Changing a nanobody's contacts with a thioredoxin-like protein

The target is a thioredoxin-like fold domain-containing protein from Alphaproteobacteria, and the sequence shown may be one domain of it. The binder is a nanobody, a single antibody domain that reaches its target mainly through three loops, CDR1 to CDR3. Every structure and every binding outcome here is a computer prediction; nothing was measured in the laboratory.

Target sequence: MAPASKERRVNKLFNAAAIAAATLFAASAASAQESEAPATNPGIERPGDRAIGDADAPLVLIEYASVACPHCAHWYEQNWPMVSDEFIDTGEVRFILREMLTGEPRLAMAGFLTARCADPELYYDAIHLLFDEQRAIFEAARDGGPRDQYVEIAAALGMNEREFDACLENQEMLNLVIADHEQAIADGVNGTPSFFFNGVQVDSRPAGEPPVFVWHADGEPLMIDGEMVSANADADSFRRIILHFLTQAGE
Starting nanobody: QVQLQESGGGLVQAGGSLRLSCAASGSISSNNTEGWYRQAPGKQRELLASIINPNFKFYADSVKDRFTISRDNAKNTVYLQINSLKPEDTAVYYCNSMHWLGEEWLDSYWGQGTQVTVSS

Structure prediction before any mutation:
């Protein structure tokens, strides 16, 4: 039965990795580089990552994101000009977006297929257009569907409508996006956006009395100049975090 | 032209279960993707589960151990099994079908909703 065999790739079973962890555990233990950091570390650059910035940059910043995740679009709106202009273009940060199917996963898939079908050098232009248009895409999805919005994005990326339709019908690429999402879940990435600075997970958690949301590094409050960093701040707070990790990379 | 009709809602005690159905009138190809949403009074519409392609189902974290989405292609119907219901699951439940492949992909269709009320 085709539907039943297709459901054997159920995300929860694959993400619970009881089967993949059991089989990959035995296989990974046999084939893994037993003395090094885990091959499945979500904070480490991998072959096939779509990176921008200098290959020798002292700081690798990985963001797990979905183009259909409102928090990801908000982070992009508040922070991307600063990160790009002050750190990527200067050669200090190498940036990698890792795709996840969070938010509205059907719209995330359409967006990532659109970005992957563009010329490789336009991948991040595609991602940024998708974030810019996210609200319009969501609003259209509630009505007659967001086809026109995606066709416009694809056209800006050099695809005519037939090329765009063929892109979204590319089953092999669709399965690769799913596999990347499932790998992120298996690696313990629980949501988006999630950030890794040279392998160190940085996330927002409550701390202090009274509790306020502040940035943490590997589960401990991130302290810069003896102060916690407010997670409610935008570009200024994230700039401080980047500068902190750049200082450590220089050591 | 596609119309969707949800059914299977109702009043249920906490800890109970319901099976919601989304039947389509007209032809929905096997290339459609479906999602289930809910909206509680005064809150934003929330995605609960979706089928992206035959091999991939997605669940929101808030429901992923209690809800199960499935599709019966012969009946042109998508189901949401909702178990271990809590009062906070009280909402109108909507299904959405989106044409995924072909020249009309991403055209979107919504049902009118079915009320689920969970009493303690």
């Amino acid at each position: 039965m085709a539907p039943a065999s297709k459901e054997r790739r159920v995300n929860k079973l694959f993400n619970a990795a009881a089967i993949a962890a059991a089989t990959l555990f035995a296989a990974s233990a046999a084939s893994a580089q037993e003395s090094e950091a885990p091959a499945t570390n979500p904070g480490i650059e991998r072959p096939g990552d779509r990176a921008i910035g200098d290959a020798d940059a002292p700081l690798v910043l990985i963001e797990y994101a979905s183009v259909a995740c409102p928090h990801c679009a908000h982070w992009y709106e508040q922070n991307w000009p600063m990160v790009s202009d002050e750190f990527i273009d200067t050669g200090e940060v190498r940036f990698i977006l890792r795709e996840m199917l969070t938010g509205e996963p059907r719209l995330a898939m359409a967006g990532f297929l659109t970005a992957r079908c563009a010329d490789p050098e336009l991948y991040y232009d595609a991602i940024h257009l998708l974030f810019d248009e996210q609200r319009a895409i969501f609003e259209a999805a509630r009505d007659g569907g967001p086809r026109d919005q995606y066709v416009e994005i694809a056209a800006a990326l050099g695809m005519n409508e037939r090329e765009f339709d063929a892109c979204l019908e590319n089953q092999e690429m669709l399965n690769l996006v799913i596999a990347d999402h499932e790998q992120a879940i298996a690696d313990g990435v629980n949501g988006t956006p999630s950030f890794f600075f040279n392998g160190v997970q940085v996330d927002s958690r409550p701390a202090g009395e009274p509790p306020v949301f502040v940035w943490h590094a590997d589960g401990e409050p991130l302290m810069i100049d003896g102060e916690m960093v407010s997670a409610n701040a935008d570009a200024d707070s994230f700039r401080r975090i980047i500068l902190h990790f750049l200082t450590q990379a220089g050591e | 032209q596609v119309q969707l009709q949800e059914s299977g809602g109702g009043l249920v005690q906490a800890g109970g279960s319901l099976r919601l159905s989304c039947a389509a009138s007209g032809s929905i190809s096997s290339n459609n993707t479906e999602g289930w949403y809910r909206q509680a009074p005064g809150k934003q519409r929330e995605l609960l589960a979706s089928i992206i392609n035959p091999n991939f189902k997605f669940y929101a974290d808030s429901v992923k151990d209690r809800f199960t989405i499935s599709r019966d292609n012969a009946k042109n119907t998508v189901y949401l099994q909702i178990n271990s219901l809590k009062p906070e699951d009280t909402a109108v439940y909507y299904c959405n079908s989106m044409h995924w492949l072909g020249e009309e992909w991403l055209d979107s269709y919504w049902g009118q909703g079915t009320q689920v009320t969970v009493s303690s």

Residues are counted straight along each chain, not by an antibody numbering scheme.

The site on the target is mostly helical, with some loop. It mixes greasy residues (Pro105, Met109, Ala110, Leu168, Leu174) with charged ones (Glu104, Arg106, Arg147, Glu169). In the starting model, the binder's CDR2 residues Ile52, Phe56 and Phe58 cover Pro105 and its surroundings. Its CDR3 residues Trp100, Trp105 and Leu106 lie against the helices. Each variant below is compared with the template, the best design so far.

1. What does trimming one carbon from CDR2 do, with I51V? The variant scores level with the template, which stays in place. Ile51 only grazes the target's Arg106, and Val51 does the same. Nearby, the binder's Ile52 gains contact with Arg106 while Tyr37 loses a hydrogen bond to it. The two side chains are so alike that little change is unsurprising.

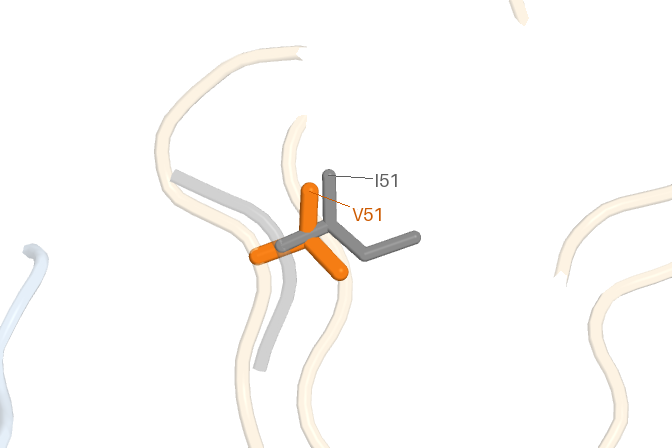
Close-up of I51V, with the old side chain in gray and the new one in orange; target residues would be blue, but none is close enough to be drawn. In every panel, a dashed line is a polar contact in that particular model; the text follows the consensus of the predictions, so the two can differ.

2. What if a charge enters CDR2 and a ring enters CDR3, with I52E + G102H? The modelled interface deteriorates badly, and the template is kept. Ile52 sits against the target's Pro105, and Gly102 makes a backbone hydrogen bond to Glu169; the variant gives no reliable pose in which to trace either. A charged Glu probably suits greasy Pro105 poorly, but the pair cannot be separated.

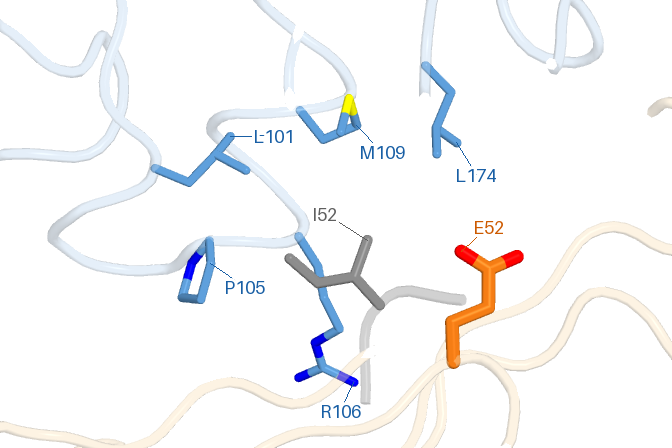
Close-up of I52E, the variant laid onto the earlier design's pose, with target residues Leu101, Pro105, Arg106, Met109 and Leu174.

3. Can a smaller, branched side chain replace an aromatic one in CDR2, with F56I? This variant is far superior by the score and becomes the template. Phe56 touches the target's Leu101, Ile178 and His181; Ile56 keeps all three and adds Pro105. The compact greasy side chain may simply fit this pocket better. The pose also shifts, and Ser50 gains a hydrogen bond to Glu104.

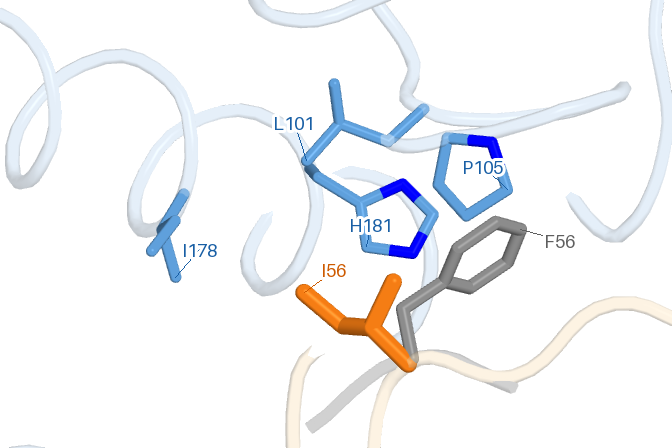
Close-up of F56I, the old binder laid onto the new pose, with target residues Leu101, Pro105, Ile178 and His181.

4. Is there room for a large aromatic in CDR1, with G35W? In silico the variant underperforms the template by a wide margin and is dropped. Gly35 lies at the edge of the target's Arg106, with only slight contact, and the model of Trp35 settles on no dependable pose. Glycine has no side chain, so the likeliest problem is bulk.

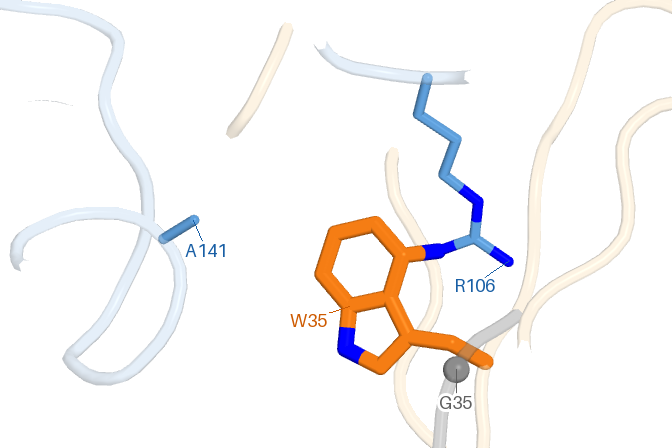
Close-up of G35W, with target residues Arg106 and Ala141.

5. Would an acid at the same position, close to a target arginine, do differently, with G35D? It too is far inferior by the score, and the template stands. Opposite charges might be expected to attract, yet Asp35 yields no trustworthy pose beside Arg106. With Trp35 also failing in the model, the shared feature is a side chain where glycine had none.

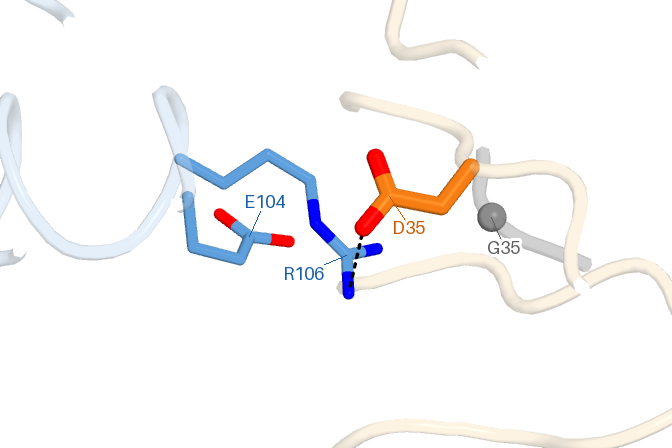
Close-up of G35D, with target residues Glu104 and Arg106.

6. Does CDR3 need its full-sized tryptophan, or will a smaller ring serve, with W105F? The modelled interface improves, and the variant becomes the template. Trp105 rests on the target's Leu168, and its backbone hydrogen-bonds to Arg147. Phe105 keeps both and also meets Asp165 and Glu169. A smaller aromatic may settle more easily here while staying greasy enough for Leu168.

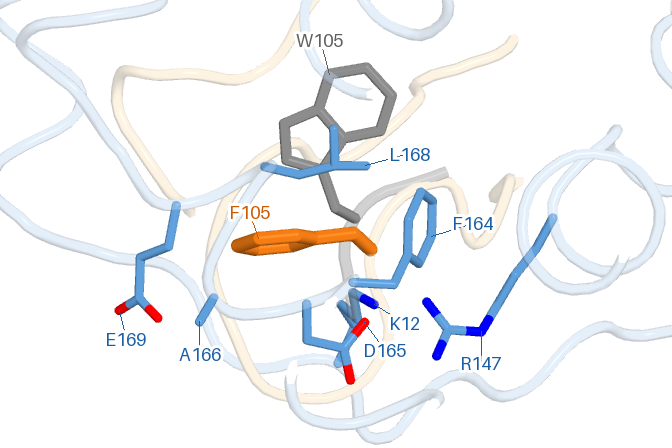
Close-up of W105F, the old binder laid onto the new pose, with target residues Lys12, Arg147, Phe164, Asp165, Ala166, Leu168 and Glu169.

7. Could a positive charge in CDR3 pair with a target acid, with L101R? The variant finishes about even with the template, which is retained. Leu101 lies against the target's Glu169, but Arg101 holds no lasting contact with the target. The hoped-for charge pairing does not appear in the model, and the lost contact seems to cost little.

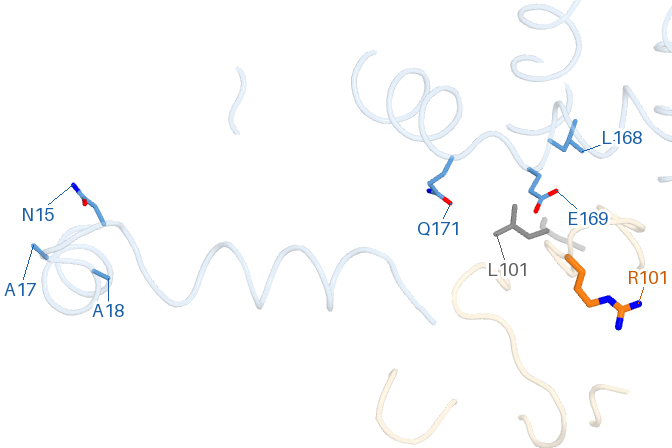
Close-up of L101R, with target residues Asn15, Ala17, Ala18, Leu168, Glu169 and Gln171.

8. Does a negative charge near the tip of CDR3 matter, with E103S? There is no real difference by the score, so the template carries on. Glu103 and Ser103 both come only marginally near the target's Arg147 and Asp165. With one target charge of each sign nearby, attraction and repulsion may roughly cancel for Glu.

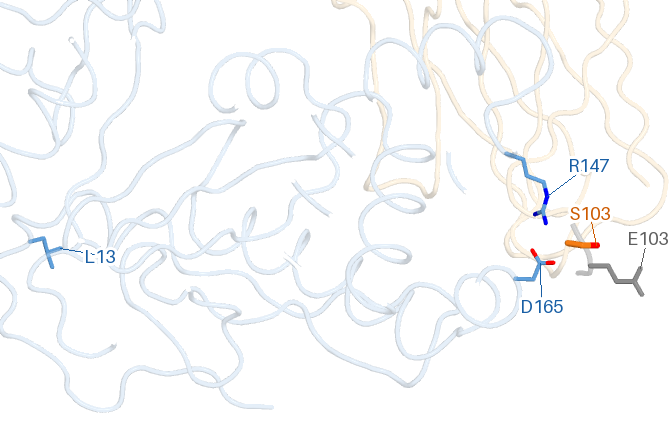
Close-up of E103S, with target residues Leu13, Arg147 and Asp165.

9. Can leucine stand in for isoleucine, its equal in size, with I56L? The variant underperforms heavily in silico, and the template keeps Ile56. Leu56 still reaches the target's Leu101, Ile178 and His181 but loses Pro105, the contact Phe56 also lacked. Shape, rather than greasiness, is the likely difference: isoleucine branches closer to the backbone.

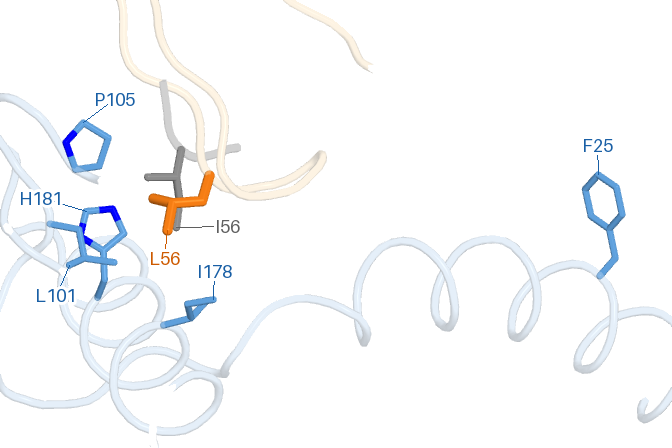
Close-up of I56L, with target residues Phe25, Leu101, Pro105, Ile178 and His181.

10. What do two polar side chains do, one in CDR1 and one in CDR3, with G35Q + L106H? The modelled interface is far worse, and the variant is set aside. Leu106 had touched the target's Ala110, Arg147, Tyr150 and Leu168; His106 instead hydrogen-bonds to Glu169, in a different overall pose. Gln35 still only skims Arg106. Losing a greasy contact may hurt, but so may filling the glycine position.

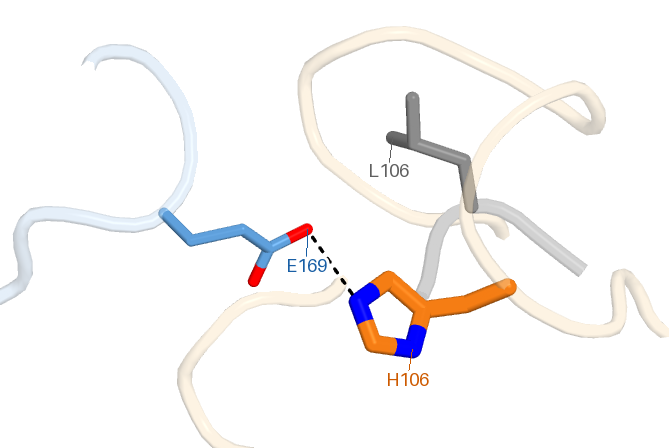
Close-up of L106H, the old binder laid onto the new pose, with target residue Glu169.

11. Can CDR1 be put to work by a new aromatic, alongside the loss of a charge, with S30W + E34Q? The variant roughly ties with the template, which remains. Ser30 has no steady contact, while Trp30 meets the target's Glu169, Gln171 and Leu174 and hydrogen-bonds to Gln171. Position 34 stays at the margin of Arg106. The contacts do not explain why so much new surface brings no predicted gain.

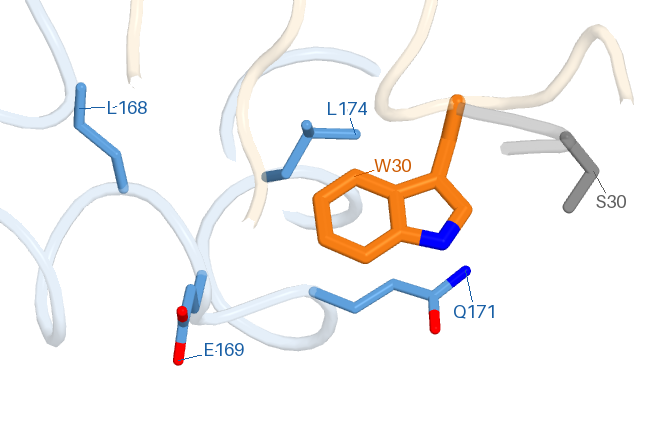
Close-up of S30W, the old binder laid onto the new pose, with target residues Leu168, Glu169, Gln171 and Leu174.

12. Is the acid late in CDR3 needed, with D107S? The score barely separates the two, and the template is unchanged. Asp107 comes only just within reach of the target's Arg147; Ser107 sits as lightly near Gly144. The neighboring Ser108 gains a backbone hydrogen bond to Gly144. So weak a contact with Arg147 probably gave the acid little to contribute.

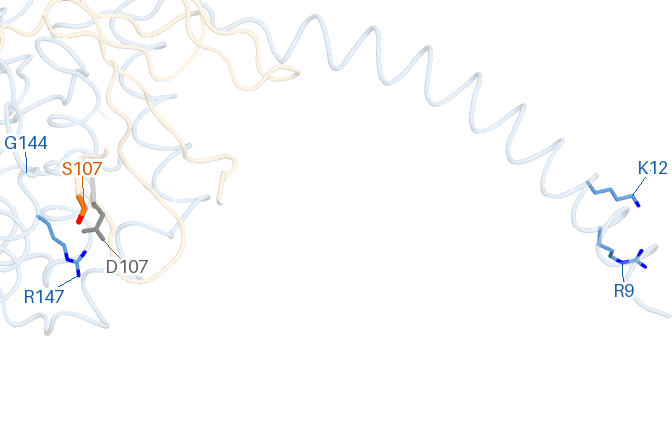
Close-up of D107S, with target residues Arg9, Lys12, Gly144 and Arg147.

13. Does a greasy side chain help at the outer part of CDR1, with S29L? It matches the template without surpassing it, so nothing is carried forward. Neither Ser29 nor Leu29 holds a steady contact with the target, which fits the flat result.

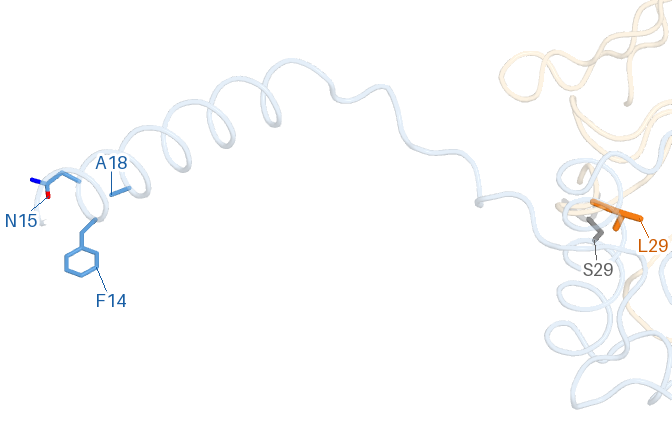
Close-up of S29L, with target residues Phe14, Asn15 and Ala18.

14. What if CDR1 becomes smaller and stiffer beside the target's arginine, with T33A + E34P? The variant outperforms the template in silico and replaces it. Thr33 touches Arg106; Ala33 still does, and adds a backbone hydrogen bond to it. Pro34, like Glu34, only brushes Arg106. Tyr37 and Trp100 also gain hydrogen bonds there, while Ile52 loses its contact. Less bulk and a stiffer loop may help, but the two changes are not separated.

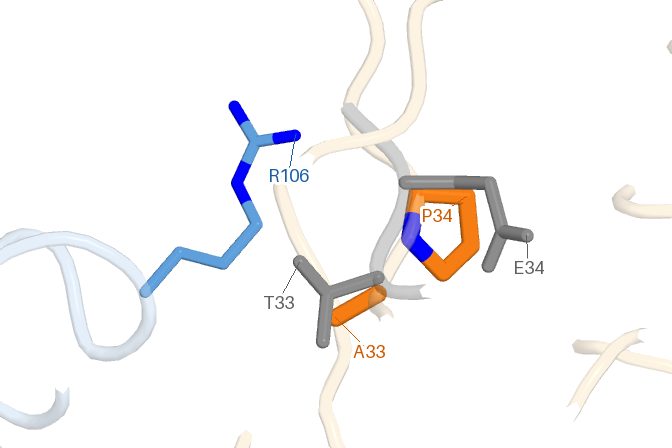
Close-up of T33A + E34P, with target residue Arg106.

The last template is the best design overall. It carries F56I, W105F, T33A and E34P, and is far superior to the start by the score.

Final nanobody: QVQLQESGGGLVQAGGSLRLSCAASGSISSNNAPGWYRQAPGKQRELLASIINPNIKFYADSVKDRFTISRDNAKNTVYLQINSLKPEDTAVYYCNSMHWLGEEFLDSYWGQGTQVTVSS

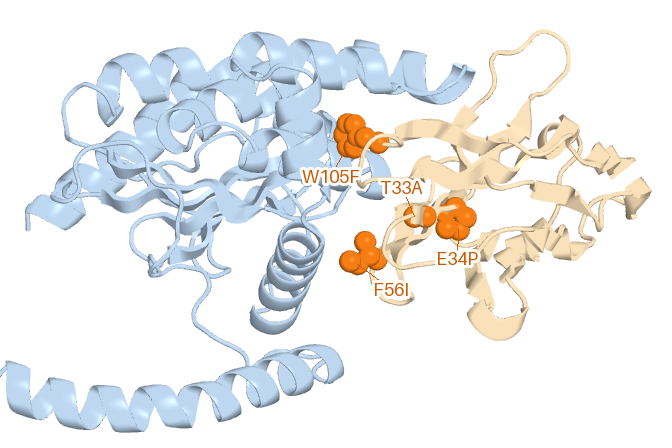
The whole final complex, with the target in pale blue, the binder in pale orange, and the side chains that differ from the start as orange spheres.

What does this target want from a binder? The predictions favor a compact, greasy CDR2 around Pro105. Position 56 is the clearest case: isoleucine is preferred, while phenylalanine and leucine both fall well short. Ile52 also touches Pro105, and a charge there is best avoided, though it was tried only alongside G102H.

In CDR3, position 105 favors phenylalanine over tryptophan against the helix around Leu168. Leu106 should probably stay greasy, with the caution that its one replacement came with G35Q. Trp100 spans Arg106, Met109, Ala110, Leu113 and Leu174 in the final model, but was never varied.

Around Arg106, the predictions favor keeping Gly35 bare: Trp and Asp each fail alone, and Gln fails in company. Alanine and proline at 33 and 34 help as a pair. Positions 29, 51, 101, 103 and 107 tolerate the single changes tried, so they offer freedom rather than predicted gains. New contacts alone are no guarantee, as Trp30 shows in its pairing with Gln34.